The target is a putative phage-associated repressor from Mammaliicoccus, or possibly one domain of it.

Target sequence: MVSENKLSEQISLLRTKNGWTQQKLADELQVSKQSISYWETGRKAPKMKKIEEMAKLFNVSVSYILDGKSNSTYNSTAETIAAHLDGELTEDELQKVLEYVDFIKHQSK

Starting binder sequence: PSPGERRRRAEAIIRRILALIAETRREWTAVFHESRRAGNRAREREARDTVAFLTYVDGKLRAFIAQ

Predicted complex (target, then binder):
């Protein structure tokens, strides 16, 4: 079920979306910065307990951390929005965010 | 357009997004509670994640306006 590349990508994505350094994430999880580096480069996989802690820390499901699928309709668009929120926000990008939030609203019904 | 004009246009769109987020968060919070009561764990997780994502976007956009 778990792809090494996807898990590593998800950890890096979630950390950067929160605006955290590797050291900050390490502090939150009470592990070394080297452990974070190993997880994000795929040299080691975190234990399931640490994955559960990250899920709580980032307020996402365990399945989202493992394979990026907490809700298939959100994954690629959410990644695009997260990337734009950390950079310059143009009118075009803001309009896409507006459309995505509207899409999310209709999914609640 | 000048830098000030671009900023004002961006802020106008951001305020529209923030209003829509507030409404959308209320709706998904209701979905969270309904799903939890019904034992629908998949829908409950979806709603929790959706509220968290919208909260994150809200915070980033408010930070942009505050600059």
């Amino acid at each position: 079920m778990v792809s090494e590349n996807k898990l590593s990508e998800q950890i890096s994505l979630l950390r950067t979306k929160n605006g955290w350094t590797q050291q900050k994430l390490a502090d939150e999880l009470q592990v070394s910065k080297q452990s974070i580096s190993y997880w994000e480069t795929g040299r080691k996989a975190p234990k399931m307990k640490k994955i559960e802690e990250m899920a709580k820390l980032f307020n996402v499901s365990v399945s989202y951390i493992l394979d990026g699928k907490s809700n298939s309709t959100y994954n690629s668009t959410a990644e695009t929005i997260a990337a734009h929120l950390d950079g310059e926000l143009t009118e075009d990008e803001l309009q896409k965010v507006l459309e995505y939030v509207d899409f999310i609203k209709h999914q609640s019904k | 357009p000048s830098p000030g004009e671009r900023r004002r246009r961006a802020e106008a769109i951001i305020r529209r997004i923030l209003a829509l987020i507030a409404e959308t968060r209320r709706e998904w919070t209701a979905v969270f509670h309904e799903s939890r009561r019904a034992g629908n764990r998949a829908r409950e997780r979806e709603a929790r994640d959706t509220v968290a994502f919208l909260t994150y976007v809200d915070g980033k956009l408010r930070a942009f306006i505050a600059q």

All structures and effects described here were predicted by computation, and none was measured.

Consider first the binder mutations V31Q and E46F, which were predicted to leave binding about the same. V31 had rested against target S108, whereas glutamine only grazed it, and F46 gained just a glancing contact with target Q107. The binder shifted, losing the hydrogen bond from its R43 to the backbone of target Q107. The starting design remained the baseline.

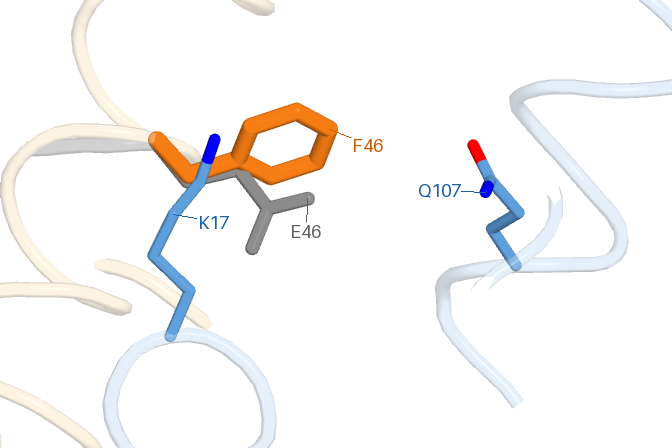
E46F is shown near target K17 and Q107, with the old side chain gray, the new one orange and target residues blue. Only one of the repeated predictions is pictured each time, with dashes for its possible hydrogen bonds; only those that persist from model to model count as bonds in the text.

As a result of I17F and A52L in round 2, predicted affinity fell sharply. Binder I17 had nestled against target L94, V97 and L98, while A52 had no stable partner. An aromatic ring may have been too bulky for that hydrophobic patch, but the variant could not be placed reliably, so the cause was uncertain. The baseline stood.

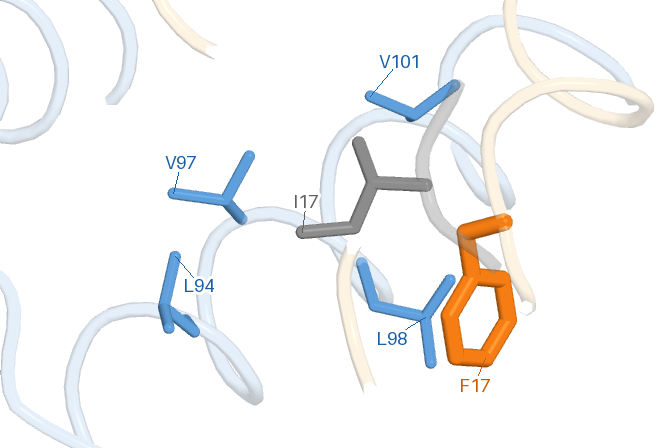
I17F is overlaid on the earlier pose beside target L94, V97, L98 and V101.

In round 3, T29S, H33D, E34R and F64W were predicted to strengthen binding. Like the phenylalanine before it, binder W64 lay against target L89, perhaps covering it better with a larger ring. R34 brushed target S108, and positions 29 and 33 made no lasting contact. The pose also moved, so no single mutation could be credited. This became the baseline.

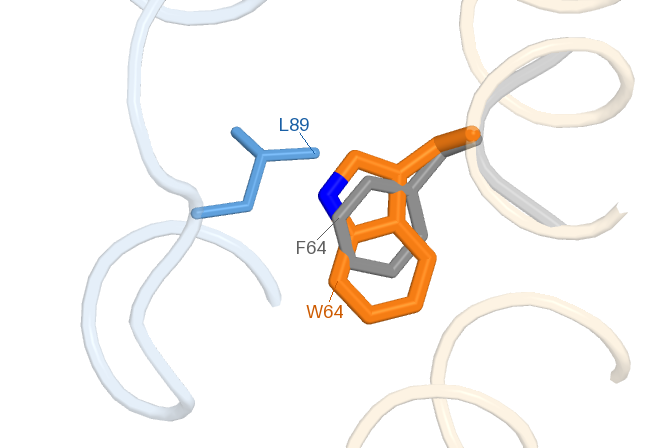
F64W is shown beside target L89.

When A52E and V57A were made in round 4, modelled recognition of the target improved. Binder E52 formed a hydrogen bond to target S63, which an alanine side chain cannot do. The smaller A57 kept only a light touch on target L85, possibly letting the binder settle differently, and binder F32 gained contact with target L66. Both mutations were carried forward.

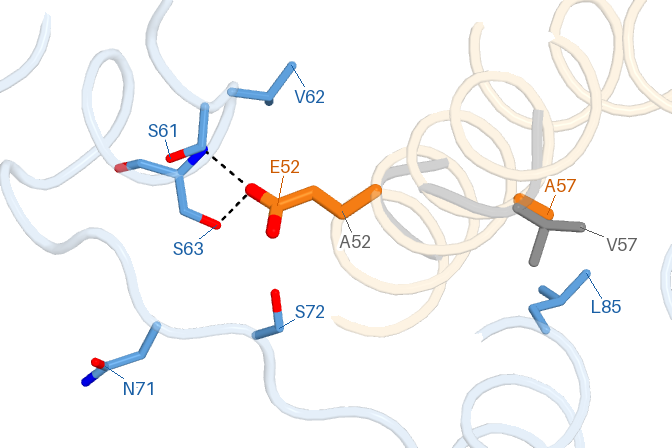
A52E and V57A are shown with target S61, V62, S63, N71, S72 and L85.

Introducing D33H, E52A, A57V and W64F in round 5 lowered predicted binding. In the baseline, binder D33 had come to lie against target K47 and hydrogen-bond to the backbone of target M48. These reversions erased both interactions, along with the contacts to target S63 and L89. The binder moved, and its S29 and F32 left target M48, suggesting that these contacts depended on one another. The baseline was kept.

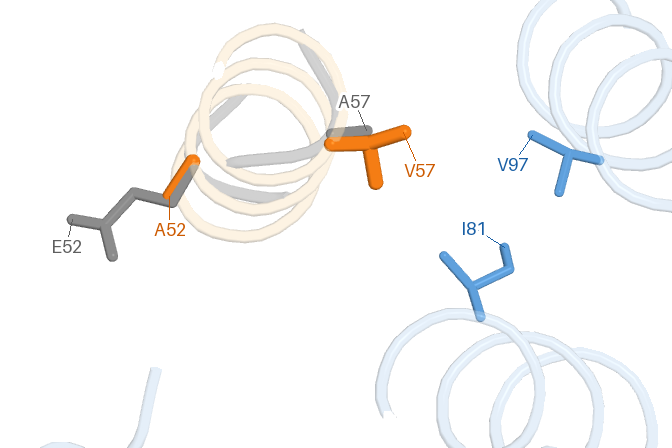
E52A and A57V are shown with target I81 and V97.

Consider next R9F and R45Y, which worsened predicted binding in round 6. Binder F9 pressed against target E91 more closely than arginine had, but a phenyl ring offers a carboxylate no complementary charge. Binder I13 lost its own contact with that glutamate, and position 45 stayed off the target. Neither mutation was retained.

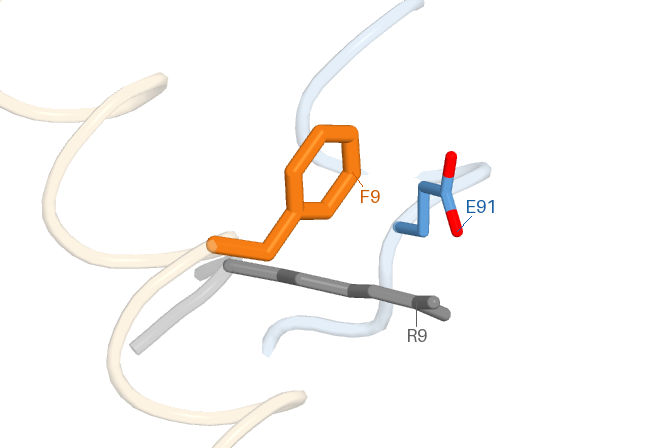
R9F is shown beside target E91.

With E27Q, R34I, R43P and A57E in round 7, computed affinity dropped steeply, and no reliable complex emerged. Binder E27 had formed a salt bridge with target K105, R43 had hydrogen-bonded to the backbone of target Q107 and K109, and R34 had grazed target S108. Glutamine lacks the charge, proline disrupts helices, and E57 would put an acid near hydrophobic target L85. Any of these could have contributed, and the baseline stood.

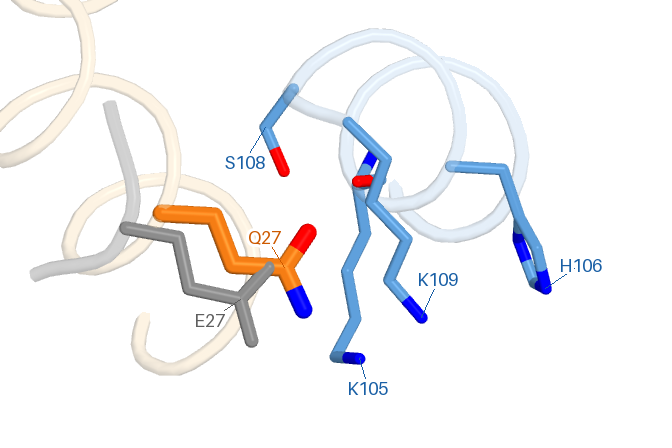
E27Q is overlaid on the earlier pose near target K105, H106, S108 and K109.

In round 8, I17M and A22D were predicted to strengthen binding. Binder M17 met the same target residues as isoleucine had, L94, V97 and L98, while position 22 stayed out of contact. A flexible, unbranched chain may have fitted the patch better, though the contacts did not explain the gain. The pair entered the baseline.

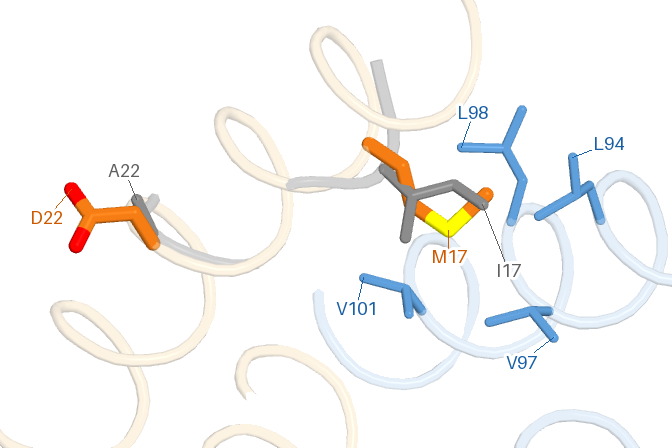
I17M and A22D are shown with target L94, V97, L98 and V101.

When A12F and T24V were made in round 9, predicted recognition continued essentially unaltered. Replacing threonine's hydroxyl with a methyl group let binder V24 reach target V101 as well as I104 and K105. However, binder L20 and E27 lost close contact with that lysine, perhaps offsetting the benefit. F12 found no partner, and the baseline did not change.

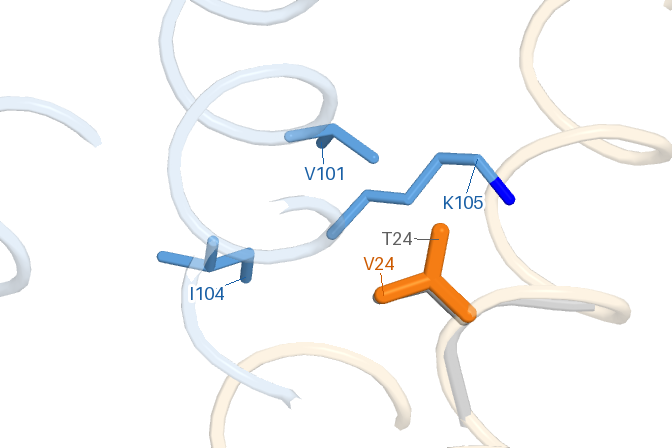
T24V is shown with target V101, I104 and K105.

Introducing A10K, A12F, T24V and E44K in round 10 raised predicted binding. Since A12F and T24V had been neutral as a pair, the gain pointed to one or both lysines, at least in this combination. Where alanine had only skimmed target L94, binder K10 lay along it and hydrogen-bonded to the backbone of target L89. Binder K44 approached target E4, and F53 and Y56 gained contact with target L85. All four mutations joined the baseline.

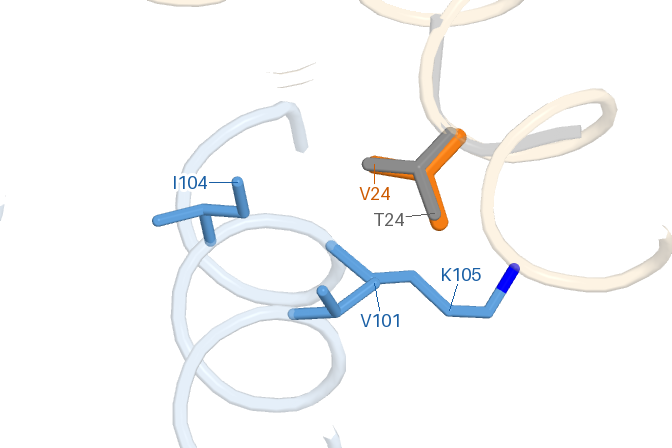
T24V is shown among target V101, I104 and K105.

Consider K44E and D49N, which weakened predicted binding in round 11. Binder N49 traded a faint contact with target Y74 for a hydrogen bond to target T73, while position 44 lost touch with target E4. Placing an acid near that glutamate may have cost more than the new bond supplied. The baseline was kept.

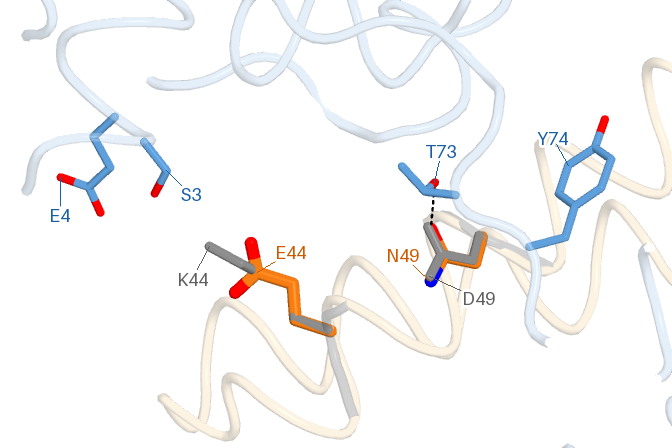
D49N and K44E are shown with target S3, E4, T73 and Y74.

As a result of E27Y and E52N in round 12, computed affinity decreased greatly. Binder Y27 still reached target S108 but could not replace the salt bridges to target K105 and K109. N52 bonded to the backbone of target V62 and S63, while binder W28 lost its bond to the backbone of target I104. The new hydrogen bonds apparently did not make up for the losses, and both mutations were discarded.

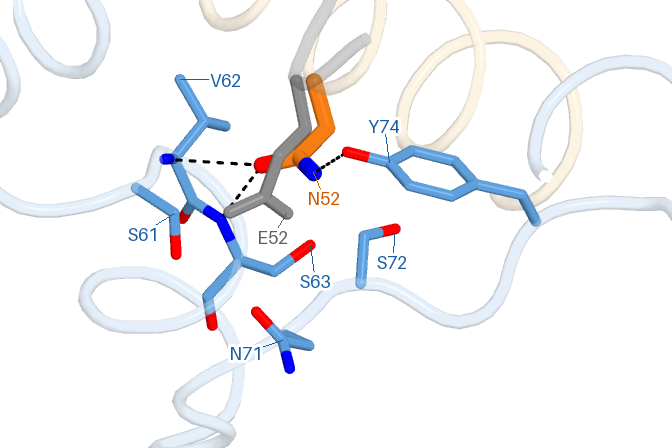
E52N is shown with target S61, V62, S63, N71, S72 and Y74.

In round 13, D33H and E52A were predicted to weaken binding severely. As in round 5, the binder's contacts from these positions to target K47, M48 and S63 vanished. Binder R25 also lost its salt bridge to the target's own E52, and binder S29 left target M48. This showed that the two acids mattered as a pair without separating their roles. The baseline stood.

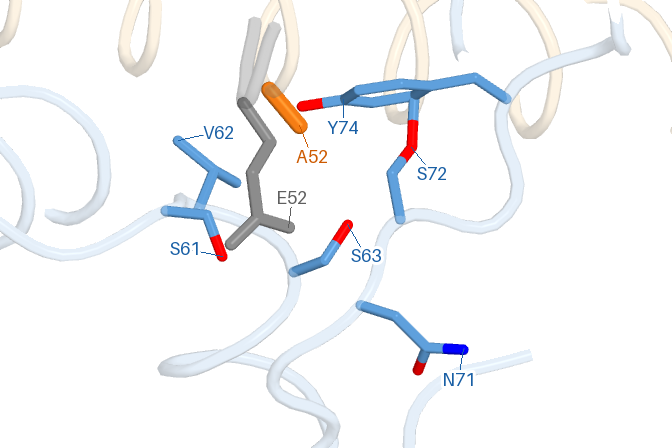
E52A is shown with target S61, V62, S63, N71, S72 and Y74.

When M17V, E27R, E52N and Y56R were made in round 14, modelled recognition deteriorated sharply. The shorter binder V17 reached only target L98, R27 put a positive charge against target K105, and N52 had no stable partner. R56 gained a salt bridge to target D86 but gave up tyrosine's contacts with target A82 and L85. None was carried forward.

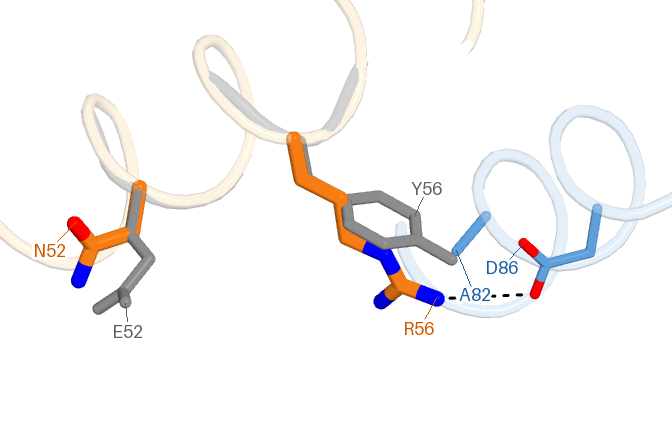
E52N and Y56R are shown with target A82 and D86.

Introducing E23V, V31I, R36L and F53M in round 15 greatly lowered predicted binding. Binder V23 could not keep the salt bridge to target K105, and L36 lost arginine's hydrogen bond to the backbone of target P46. M53 retained target I81 and Y100 but exchanged A82 and L85 for A78, while I31 stayed against target S108. The damage could not be assigned to one mutation, and the baseline remained.

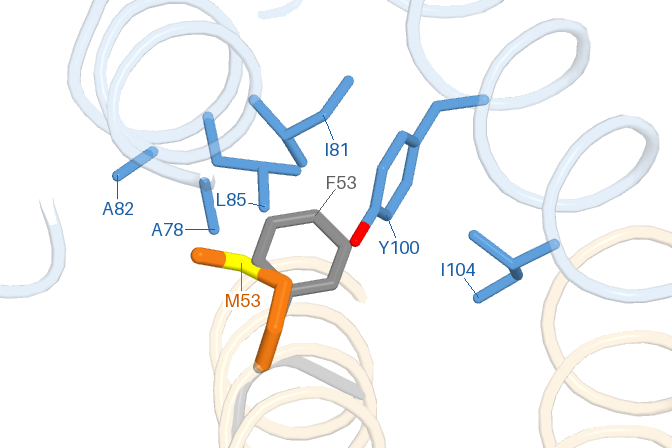
F53M is shown with target A78, I81, A82, L85, Y100 and I104.

Consider K10V, V24Q, R36Y and A57W, which made predicted binding far worse in round 16. Binder K10 and R36 had donated hydrogen bonds to the target backbone, V24 had sat against target V101, I104 and K105, and A57 against target L85. Lost donors, added polarity or tryptophan's bulk were all plausible causes, but there was no dependable pose to inspect. The variant was set aside.

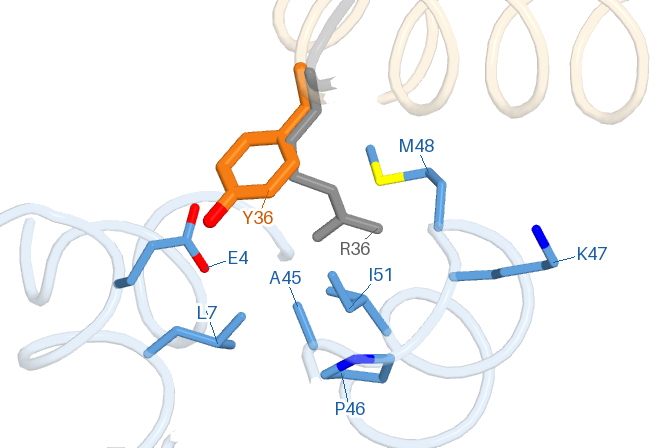
R36Y is overlaid on the earlier pose near target A45, P46, K47 and M48.

The best design was the baseline from round 10, combining the mutations of rounds 3, 4, 8 and 10. Its interface was confidently modelled, and it was predicted to bind far better than the start.

Final binder sequence: PSPGERRRRKEFIIRRMLALIDEVRREWSAVFDRSRRAGNRARKREARDTVEFLTYADGKLRAWIAQ

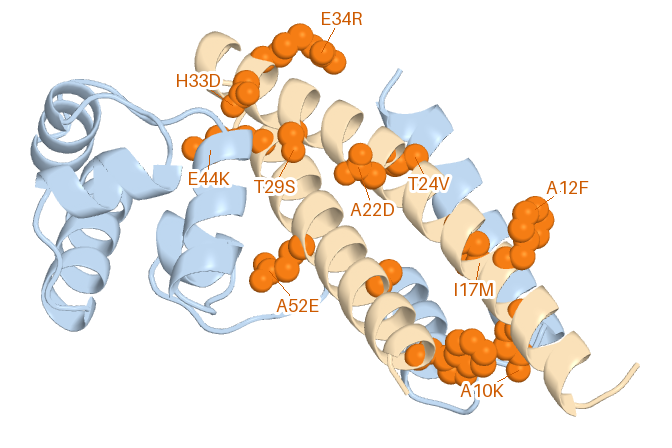
The final complex shows the target in pale blue and the binder in pale orange, with side chains that differ from the start as orange spheres.

The predictions favored hydrophobic coverage of the target's C-terminal helices. On the binder's first helix, I14, M17, L20, I21, V24 and W28 followed the target surface from L94 to I104. On its second, aromatic F53 and Y56 and small A57 surrounded target L85, and W64 covered target L89.

Around that core, the predictions favored acids at binder positions 23 and 27 facing target K105, at 33 by target K47 and M48, and at 52 by target S63. Long basic side chains suited binder positions 10, 36 and 43, which reached backbone carbonyls, and positions 9, 25 and 60, which paired with target E91, E52 and D86 respectively.

The changes to avoid, though tested only in combinations, were removing those acids, replacing the backbone-binding lysine or arginines, putting phenylalanine or valine at binder position 17, and placing a bulky or charged residue at binder position 57.